Scientist: The target is a bacterial histidine kinase, possibly just one domain of it. Which site does our 89-residue minibinder face?

Target sequence: MALILVIDDSTFQRHMIRTMVESAGHHVLEASNGREGLQLLGSKKPDCVLMDLIMPELNGFSMLKTFQGSHSKIPVVIVTADIQQSTYKQCLELGAVAVLNKPLRPDELHKTIQKALGVKDQAA

Starting binder: SEKSEEFEEFLKEAIQYAEALYSDEYAKDGGESKKFLKELKKLLEKASEDSEDEEEFYEKFEKASKKFPPRYKEFVELFLRVMKRFIKQ

Colleague: Binder helices 1 and 4 lie against a helical stretch of the target, from Thr11 to Ser23, and its loop residues Ser10, Pro103, Leu104 and Arg105. All structures and outcomes here are computed predictions, with nothing measured.

Scientist: The starting binder is our incumbent, the design to beat. Its Glu13, in helix 1, hydrogen-bonds to target Ser10 and rests against Phe12. What does Glu13Asn do?

Colleague: Predicted binding is essentially unchanged, so the incumbent stays. Asparagine keeps the contact with target Phe12 but loses the hydrogen bond, which suggests that a neutral polar residue is tolerable here.

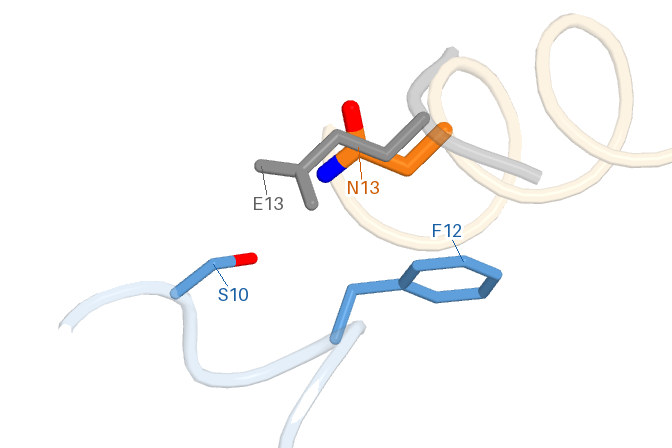
Glu13Asn beside target Ser10 and Phe12, with the old side chain gray, the new one orange and target residues blue. Dashes in these pictures mark polar contacts in a single prediction; the text counts only contacts that most of the models share.

Scientist: In helix 4, binder Arg81 only grazes target Thr19 and Ser23. How about Arg81Thr?

Colleague: It is predicted to be neutral and is not kept. Threonine settles against target Thr19, so the long, charged side chain seems dispensable.

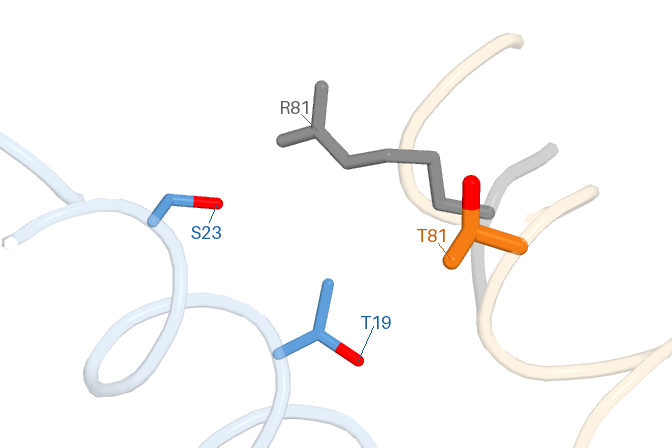
Arg81Thr with target Thr19 and Ser23.

Scientist: Binder Phe10, in helix 1, lies against target Phe12. What happens with Phe10Glu?

Colleague: That candidate ranks worse. The model cannot place the binder reliably, plausibly because a carboxylate makes a poor replacement for a ring that covers nonpolar surface.

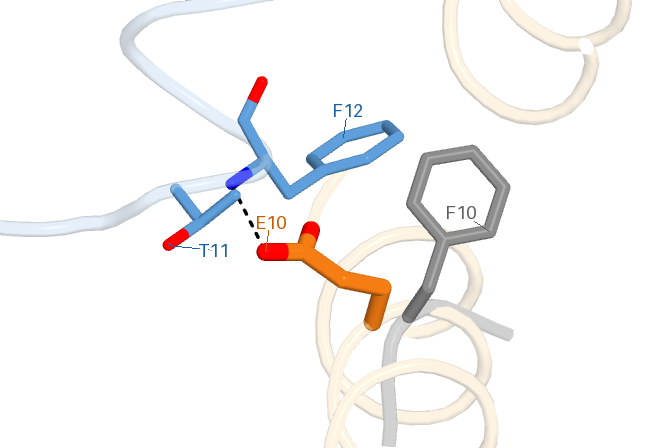
Phe10Glu with target Thr11 and Phe12.

Scientist: Take Leu78Asn/Phe86Leu, both in helix 4. The original leucine touches target Met16, Thr19 and Met20, and the phenylalanine touches target Thr11 and His15.

Colleague: Predicted binding is reduced, and no dependable arrangement of the complex emerges. A polar amide may suit the methionines poorly, or the lost ring may matter; the pair cannot tell us which.

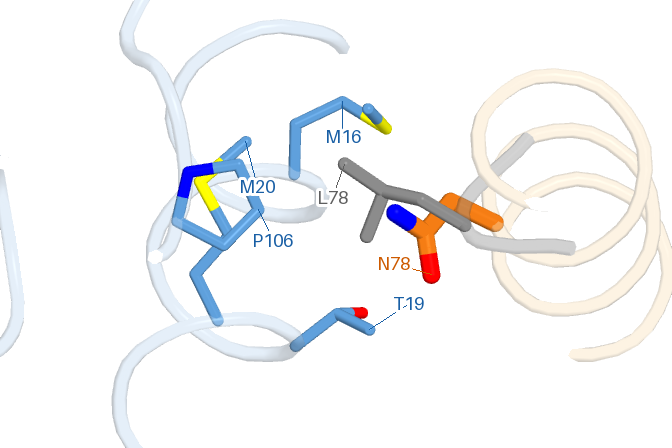
Leu78Asn with target Met16, Thr19, Met20 and Pro106.

Scientist: And Leu78Ile alone, beside those same target methionines?

Colleague: It ranks about level, leaving the incumbent in place. Isoleucine reaches only target Met16, but staying hydrophobic at the same size is apparently enough.

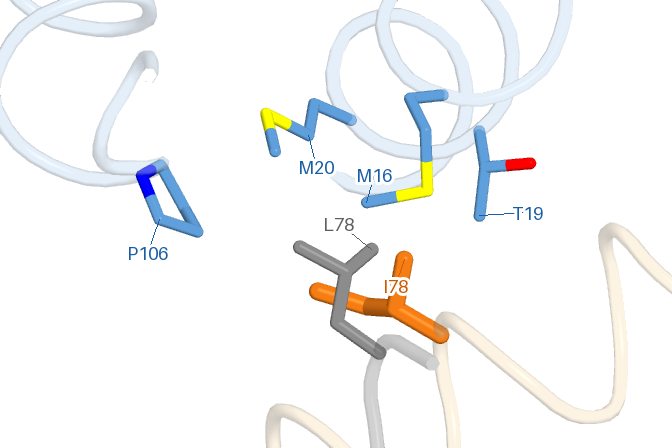
Leu78Ile with target Met16, Thr19, Met20 and Pro106.

Scientist: Binder Arg85, in helix 4, touches target His15 and Arg18, hydrogen-bonds to Thr19 and forms a salt bridge with Glu22. What does Arg85Ser give?

Colleague: Predicted binding is improved, making this the incumbent. Serine hydrogen-bonds to target His15, and binder Gln89 now leans on that ring too. Elsewhere, binder Glu25 loses its salt bridge to target Arg105, and binder Leu78 leaves target Met16. Removing a positive charge from beside target Arg18 may outweigh all the contacts surrendered.

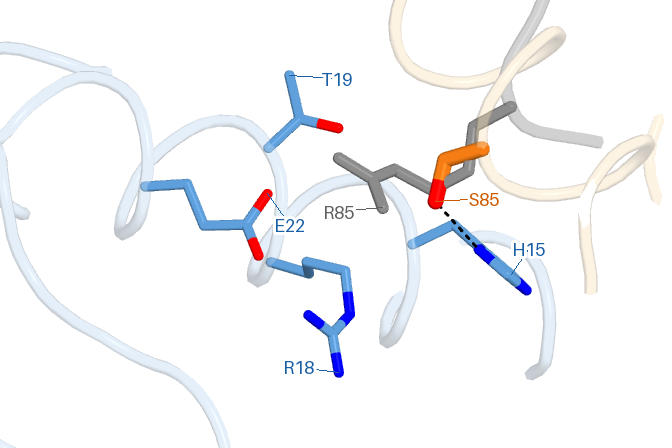
Arg85Ser with target His15, Arg18, Thr19 and Glu22.

Scientist: That serine bonds to target His15, while binder Phe79 in the same helix touches target Phe12. What about Phe79Ile/Ser85Gln?

Colleague: The predicted effect is negative. Isoleucine meets target Met16 instead, and glutamine bonds to target Thr19. The contacts that binder Glu25 and Leu78 had lost return, but binder Val82 leaves target Phe12 and binder Gln89 stops leaning on target His15. Thinner coverage of those rings may be the cost, though neither edit is isolated.

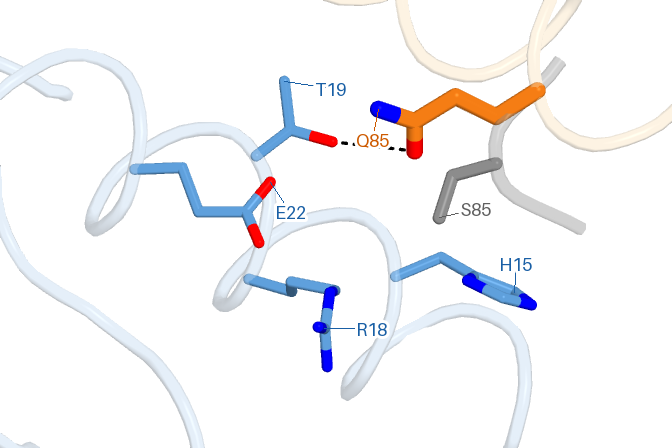
Ser85Gln with target His15, Arg18, Thr19 and Glu22.

Scientist: Consider Glu39Gly/Phe86Tyr. The glutamate, in helix 2, has no persistent target contact; the phenylalanine lies against target Thr11 and His15.

Colleague: This candidate ranks better, and both edits join Arg85Ser in the incumbent. Tyrosine keeps the same partners and glycine has none, so the contacts explain neither the gain nor which edit supplies it.

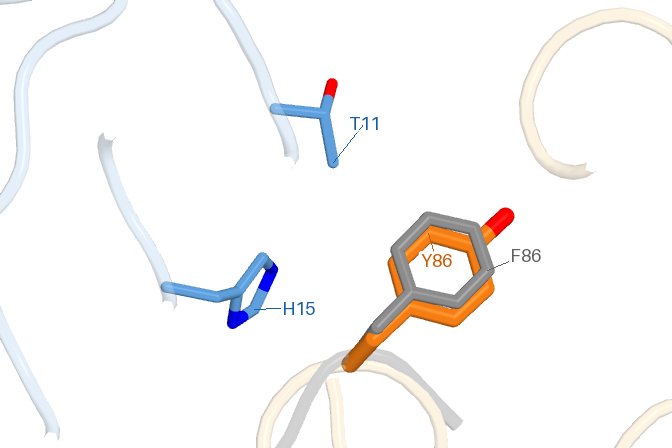
Phe86Tyr with target Thr11 and His15.

Scientist: Binder Phe10 now touches target Thr11 and Phe12, and binder Leu78 touches target Met20. How does Phe10Trp/Leu78Ala fare?

Colleague: It is far less likely to bind, by the model, which finds no trustworthy placement for it. Tryptophan could crowd its neighbours, alanine could leave a hydrophobic gap, or both.

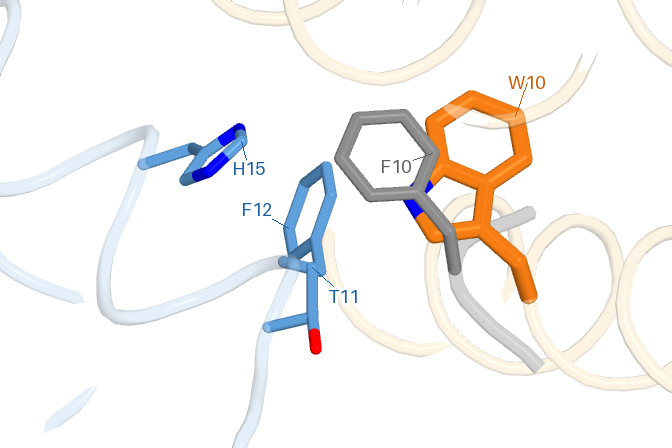
Phe10Trp with target Thr11, Phe12 and His15.

Scientist: Binder Tyr17, in helix 1, sits among target Phe12, Met16 and Pro103 and hydrogen-bonds to the backbone of Leu104. What about Tyr17Leu?

Colleague: Predicted binding is greatly reduced. Leucine retains target Phe12 and Pro103 but loses Met16 and the backbone bond. Binder Glu13 also loses a bond to the target Phe12 backbone, and binder Leu21 leaves target Arg105. Tyrosine's reach and hydroxyl probably let it bridge the target's helix and loop as leucine cannot.

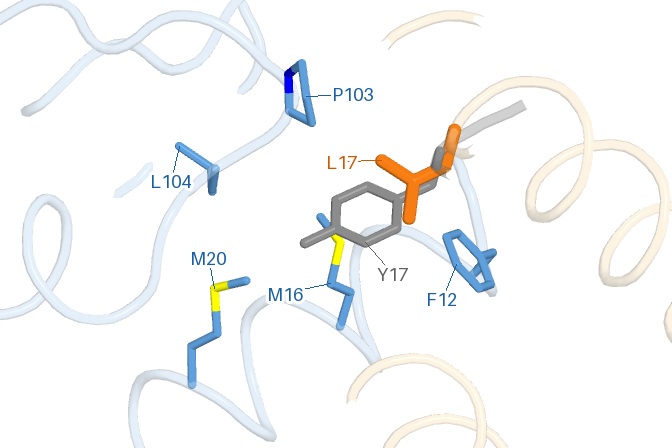
Tyr17Leu with target Phe12, Met16, Pro103 and Leu104.

Scientist: In the incumbent, Glu13 touches target Phe12 and hydrogen-bonds to its backbone and to target Ser10. What does Glu13Lys do?

Colleague: It is predicted to be strongly deleterious. Lysine still touches target Phe12 but makes neither bond, and binder Phe79 and Val82 leave that ring. New contacts, including binder Glu74 with target Pro106, do not compensate. Since asparagine was tolerated earlier, the positive charge is a likelier culprit than the missing bonds alone.

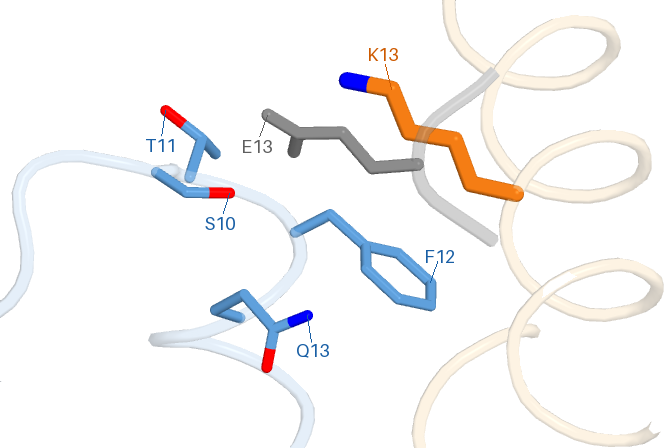
Glu13Lys with target Ser10, Thr11, Phe12 and Gln13.

Scientist: How about Ala14Ser/Tyr17Phe? The alanine, in helix 1, touches target Phe12, and the tyrosine has its ring contacts and its bond to target Leu104.

Colleague: That ranks far worse. Phenylalanine keeps the ring contacts but cannot make the bond, serine only brushes target Phe12, and binder Glu13 loses its hydrogen bonds. This fits a role for the tyrosine hydroxyl, although a polar serine beside the target's ring could also be responsible.

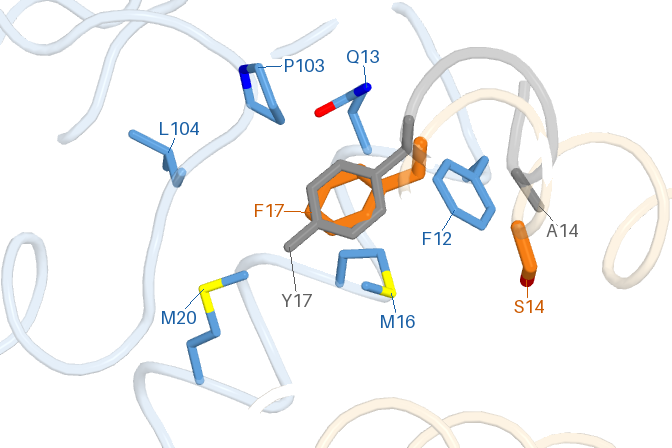
Ala14Ser/Tyr17Phe with target Phe12, Met16, Pro103 and Leu104.

Scientist: Binder Glu6, in helix 1, hydrogen-bonds to target Thr11, and binder Leu78 rests on target Met20. What comes of Glu6Met/Leu78Met?

Colleague: The predicted effect is strongly negative. Binder Met6 finds no lasting partner, while binder Met78 shifts to target Phe12 and Met16. Binder Ala20, Leu21 and Arg81 lose contact with target Pro103, Arg105 and Thr19, respectively. Either the lost hydrogen bond or the rearranged packing might account for it.

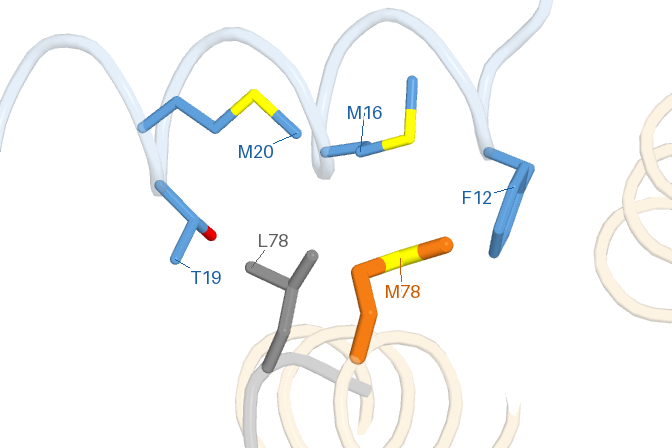
Leu78Met with target Phe12, Met16, Thr19 and Met20.

Scientist: Back at binder Glu13, with its bonds to target Ser10 and the Phe12 backbone, what does Glu13Asp do?

Colleague: It is predicted to be beneficial and enters the incumbent. Aspartate keeps the bond to target Ser10 and the contact with Phe12, though not the backbone bond. Binder Leu78 regains target Met16, while binder Val82 leaves target Thr19. The start of a helix, as on the target here, often favors a nearby negative charge, and a shorter side chain may hold it there with less flexibility to lose.

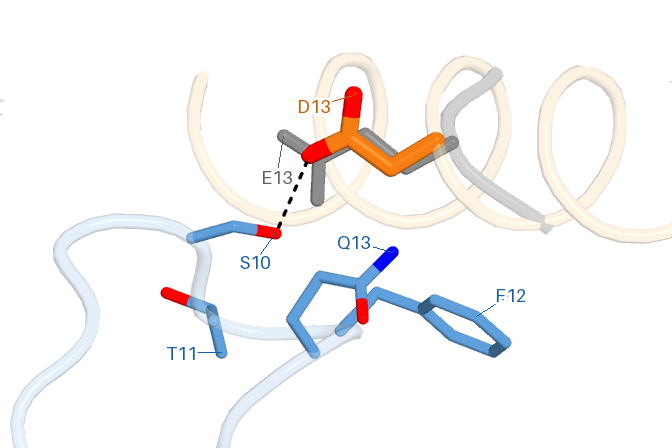
Glu13Asp with target Ser10, Thr11, Phe12 and Gln13.

Scientist: What about Ser33Ala/Glu59Arg, in helices 2 and 3? Neither original residue consistently touches the target.

Colleague: Predicted binding is about unchanged, and the incumbent stands. The replacements make no stable target contact either, which probably explains the indifference.

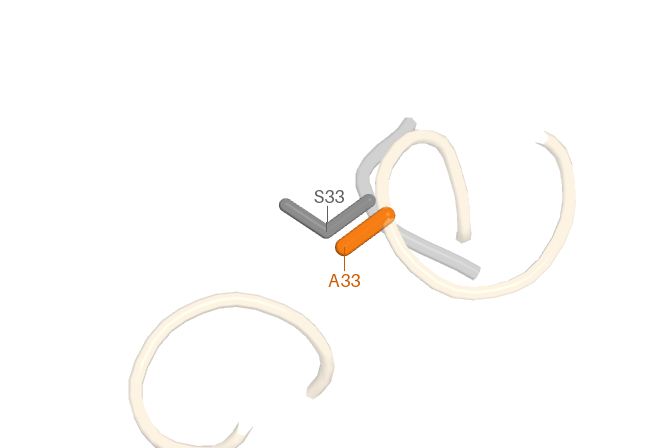
Ser33Ala, with no target residue near enough to draw.

Scientist: Binder Leu21, in helix 1, rests on target Pro103. How does Leu21Val compare?

Colleague: It ranks worse. Valine still touches that proline; binder Val82 regains target Thr19, and binder Leu78 loses target Met16. Valine's shorter reach or weaker preference for helices may be to blame.

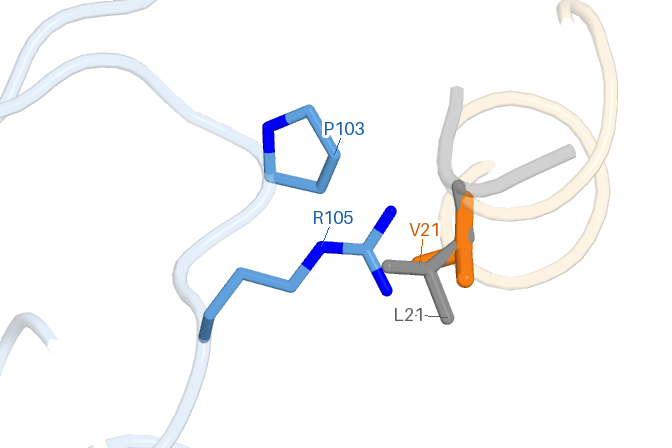
Leu21Val with target Pro103 and Arg105.

Scientist: Take Phe10Ile/Asp13Glu. The phenylalanine covers target Thr11 and Phe12, and the aspartate bonds to target Ser10 and touches Phe12.

Colleague: Predicted binding is sharply reduced. Both replacements keep those partners, but binder Phe79 leaves target Phe12 and binder Gln89 no longer leans on target His15. Undoing Glu13Asp probably contributes, and isoleucine may fit less well than a flat ring, but their shares are unknown.

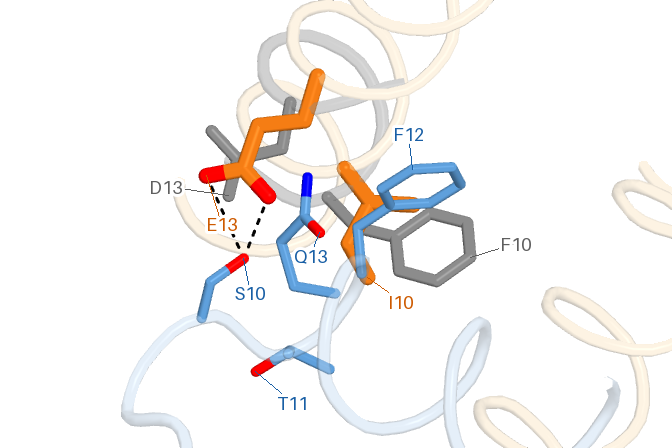
Phe10Ile/Asp13Glu with target Ser10, Thr11, Phe12 and Gln13.

Scientist: And Leu21Tyr, replacing the leucine against target Pro103?

Colleague: This candidate is less likely to bind, by the model. Tyrosine keeps the proline contact, adds target Arg105 and hydrogen-bonds to it through the binder backbone. Binder Phe79 and Val82 gain contacts too, so the contacts do not explain the decline.

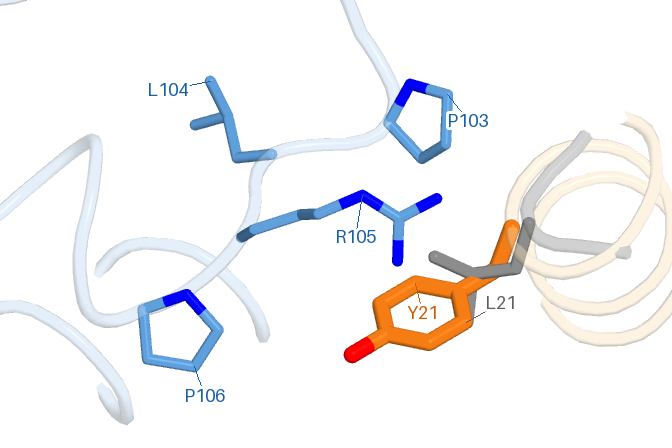
Leu21Tyr with target Pro103, Leu104, Arg105 and Pro106.

Scientist: What of Leu21Tyr/Glu56Asp? The leucine touches target Pro103, while the glutamate, in helix 3, has no regular target partner.

Colleague: The pair is predicted to be deleterious. Tyrosine again touches target Pro103 and Arg105 and bonds to the arginine, while aspartate stays out of the interface. Given its result alone, tyrosine is the likely cause. Added contacts need not mean a better design.

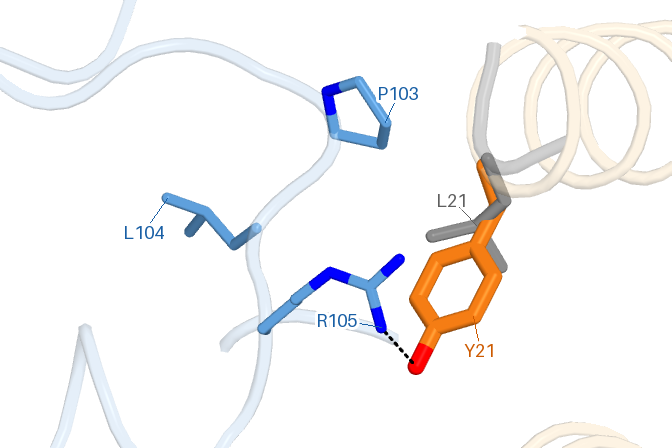
Leu21Tyr with target Pro103, Leu104 and Arg105.

Scientist: Which design is best overall?

Colleague: The incumbent carrying Glu13Asp/Glu39Gly/Arg85Ser/Phe86Tyr. It ranks far better than the start, and its interface is confidently predicted.

Final binder: SEKSEEFEEFLKDAIQYAEALYSDEYAKDGGESKKFLKGLKKLLEKASEDSEDEEEFYEKFEKASKKFPPRYKEFVELFLRVMKSYIKQ

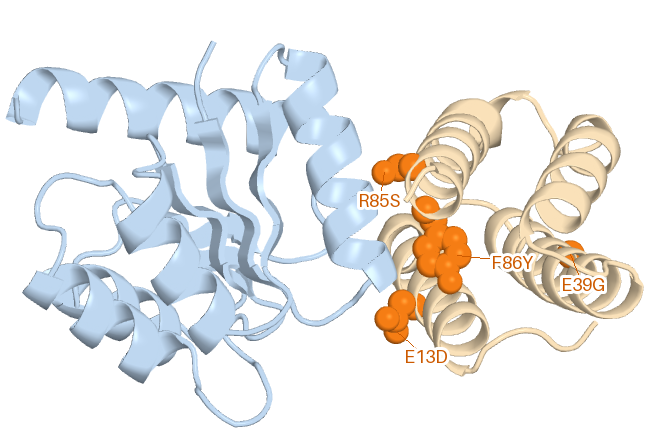
The whole final complex, with the target pale blue, the binder pale orange and side chains that differ from the start as orange spheres.

Scientist: So what does this target want from a binder?

Colleague: The predictions favor a nonpolar enclosure around target Phe12 and Met16, built from binder Phe10, Ala14, Tyr17, Leu78, Phe79 and Val82. Tyrosine at binder position 17 also reaches the target Leu104 backbone. Leucine or isoleucine suits position 78, and leucine at 21 does better against target Pro103 than valine or tyrosine.

Around that core, they favor short polar side chains: binder Asp13 for target Ser10, and binder Ser85 for target His15. Binder Glu6, Tyr86 and Gln89 complete the rim at target Thr11 and His15, though the tyrosine's benefit cannot be separated from Glu39Gly.

On the binder, the predictions argue against positive charge at 13 or 85, an acid at 10 and leucine at 17. Other replacements for its Phe10 and Tyr17, and asparagine, alanine or methionine at 78, also look risky, but that evidence comes only from paired edits.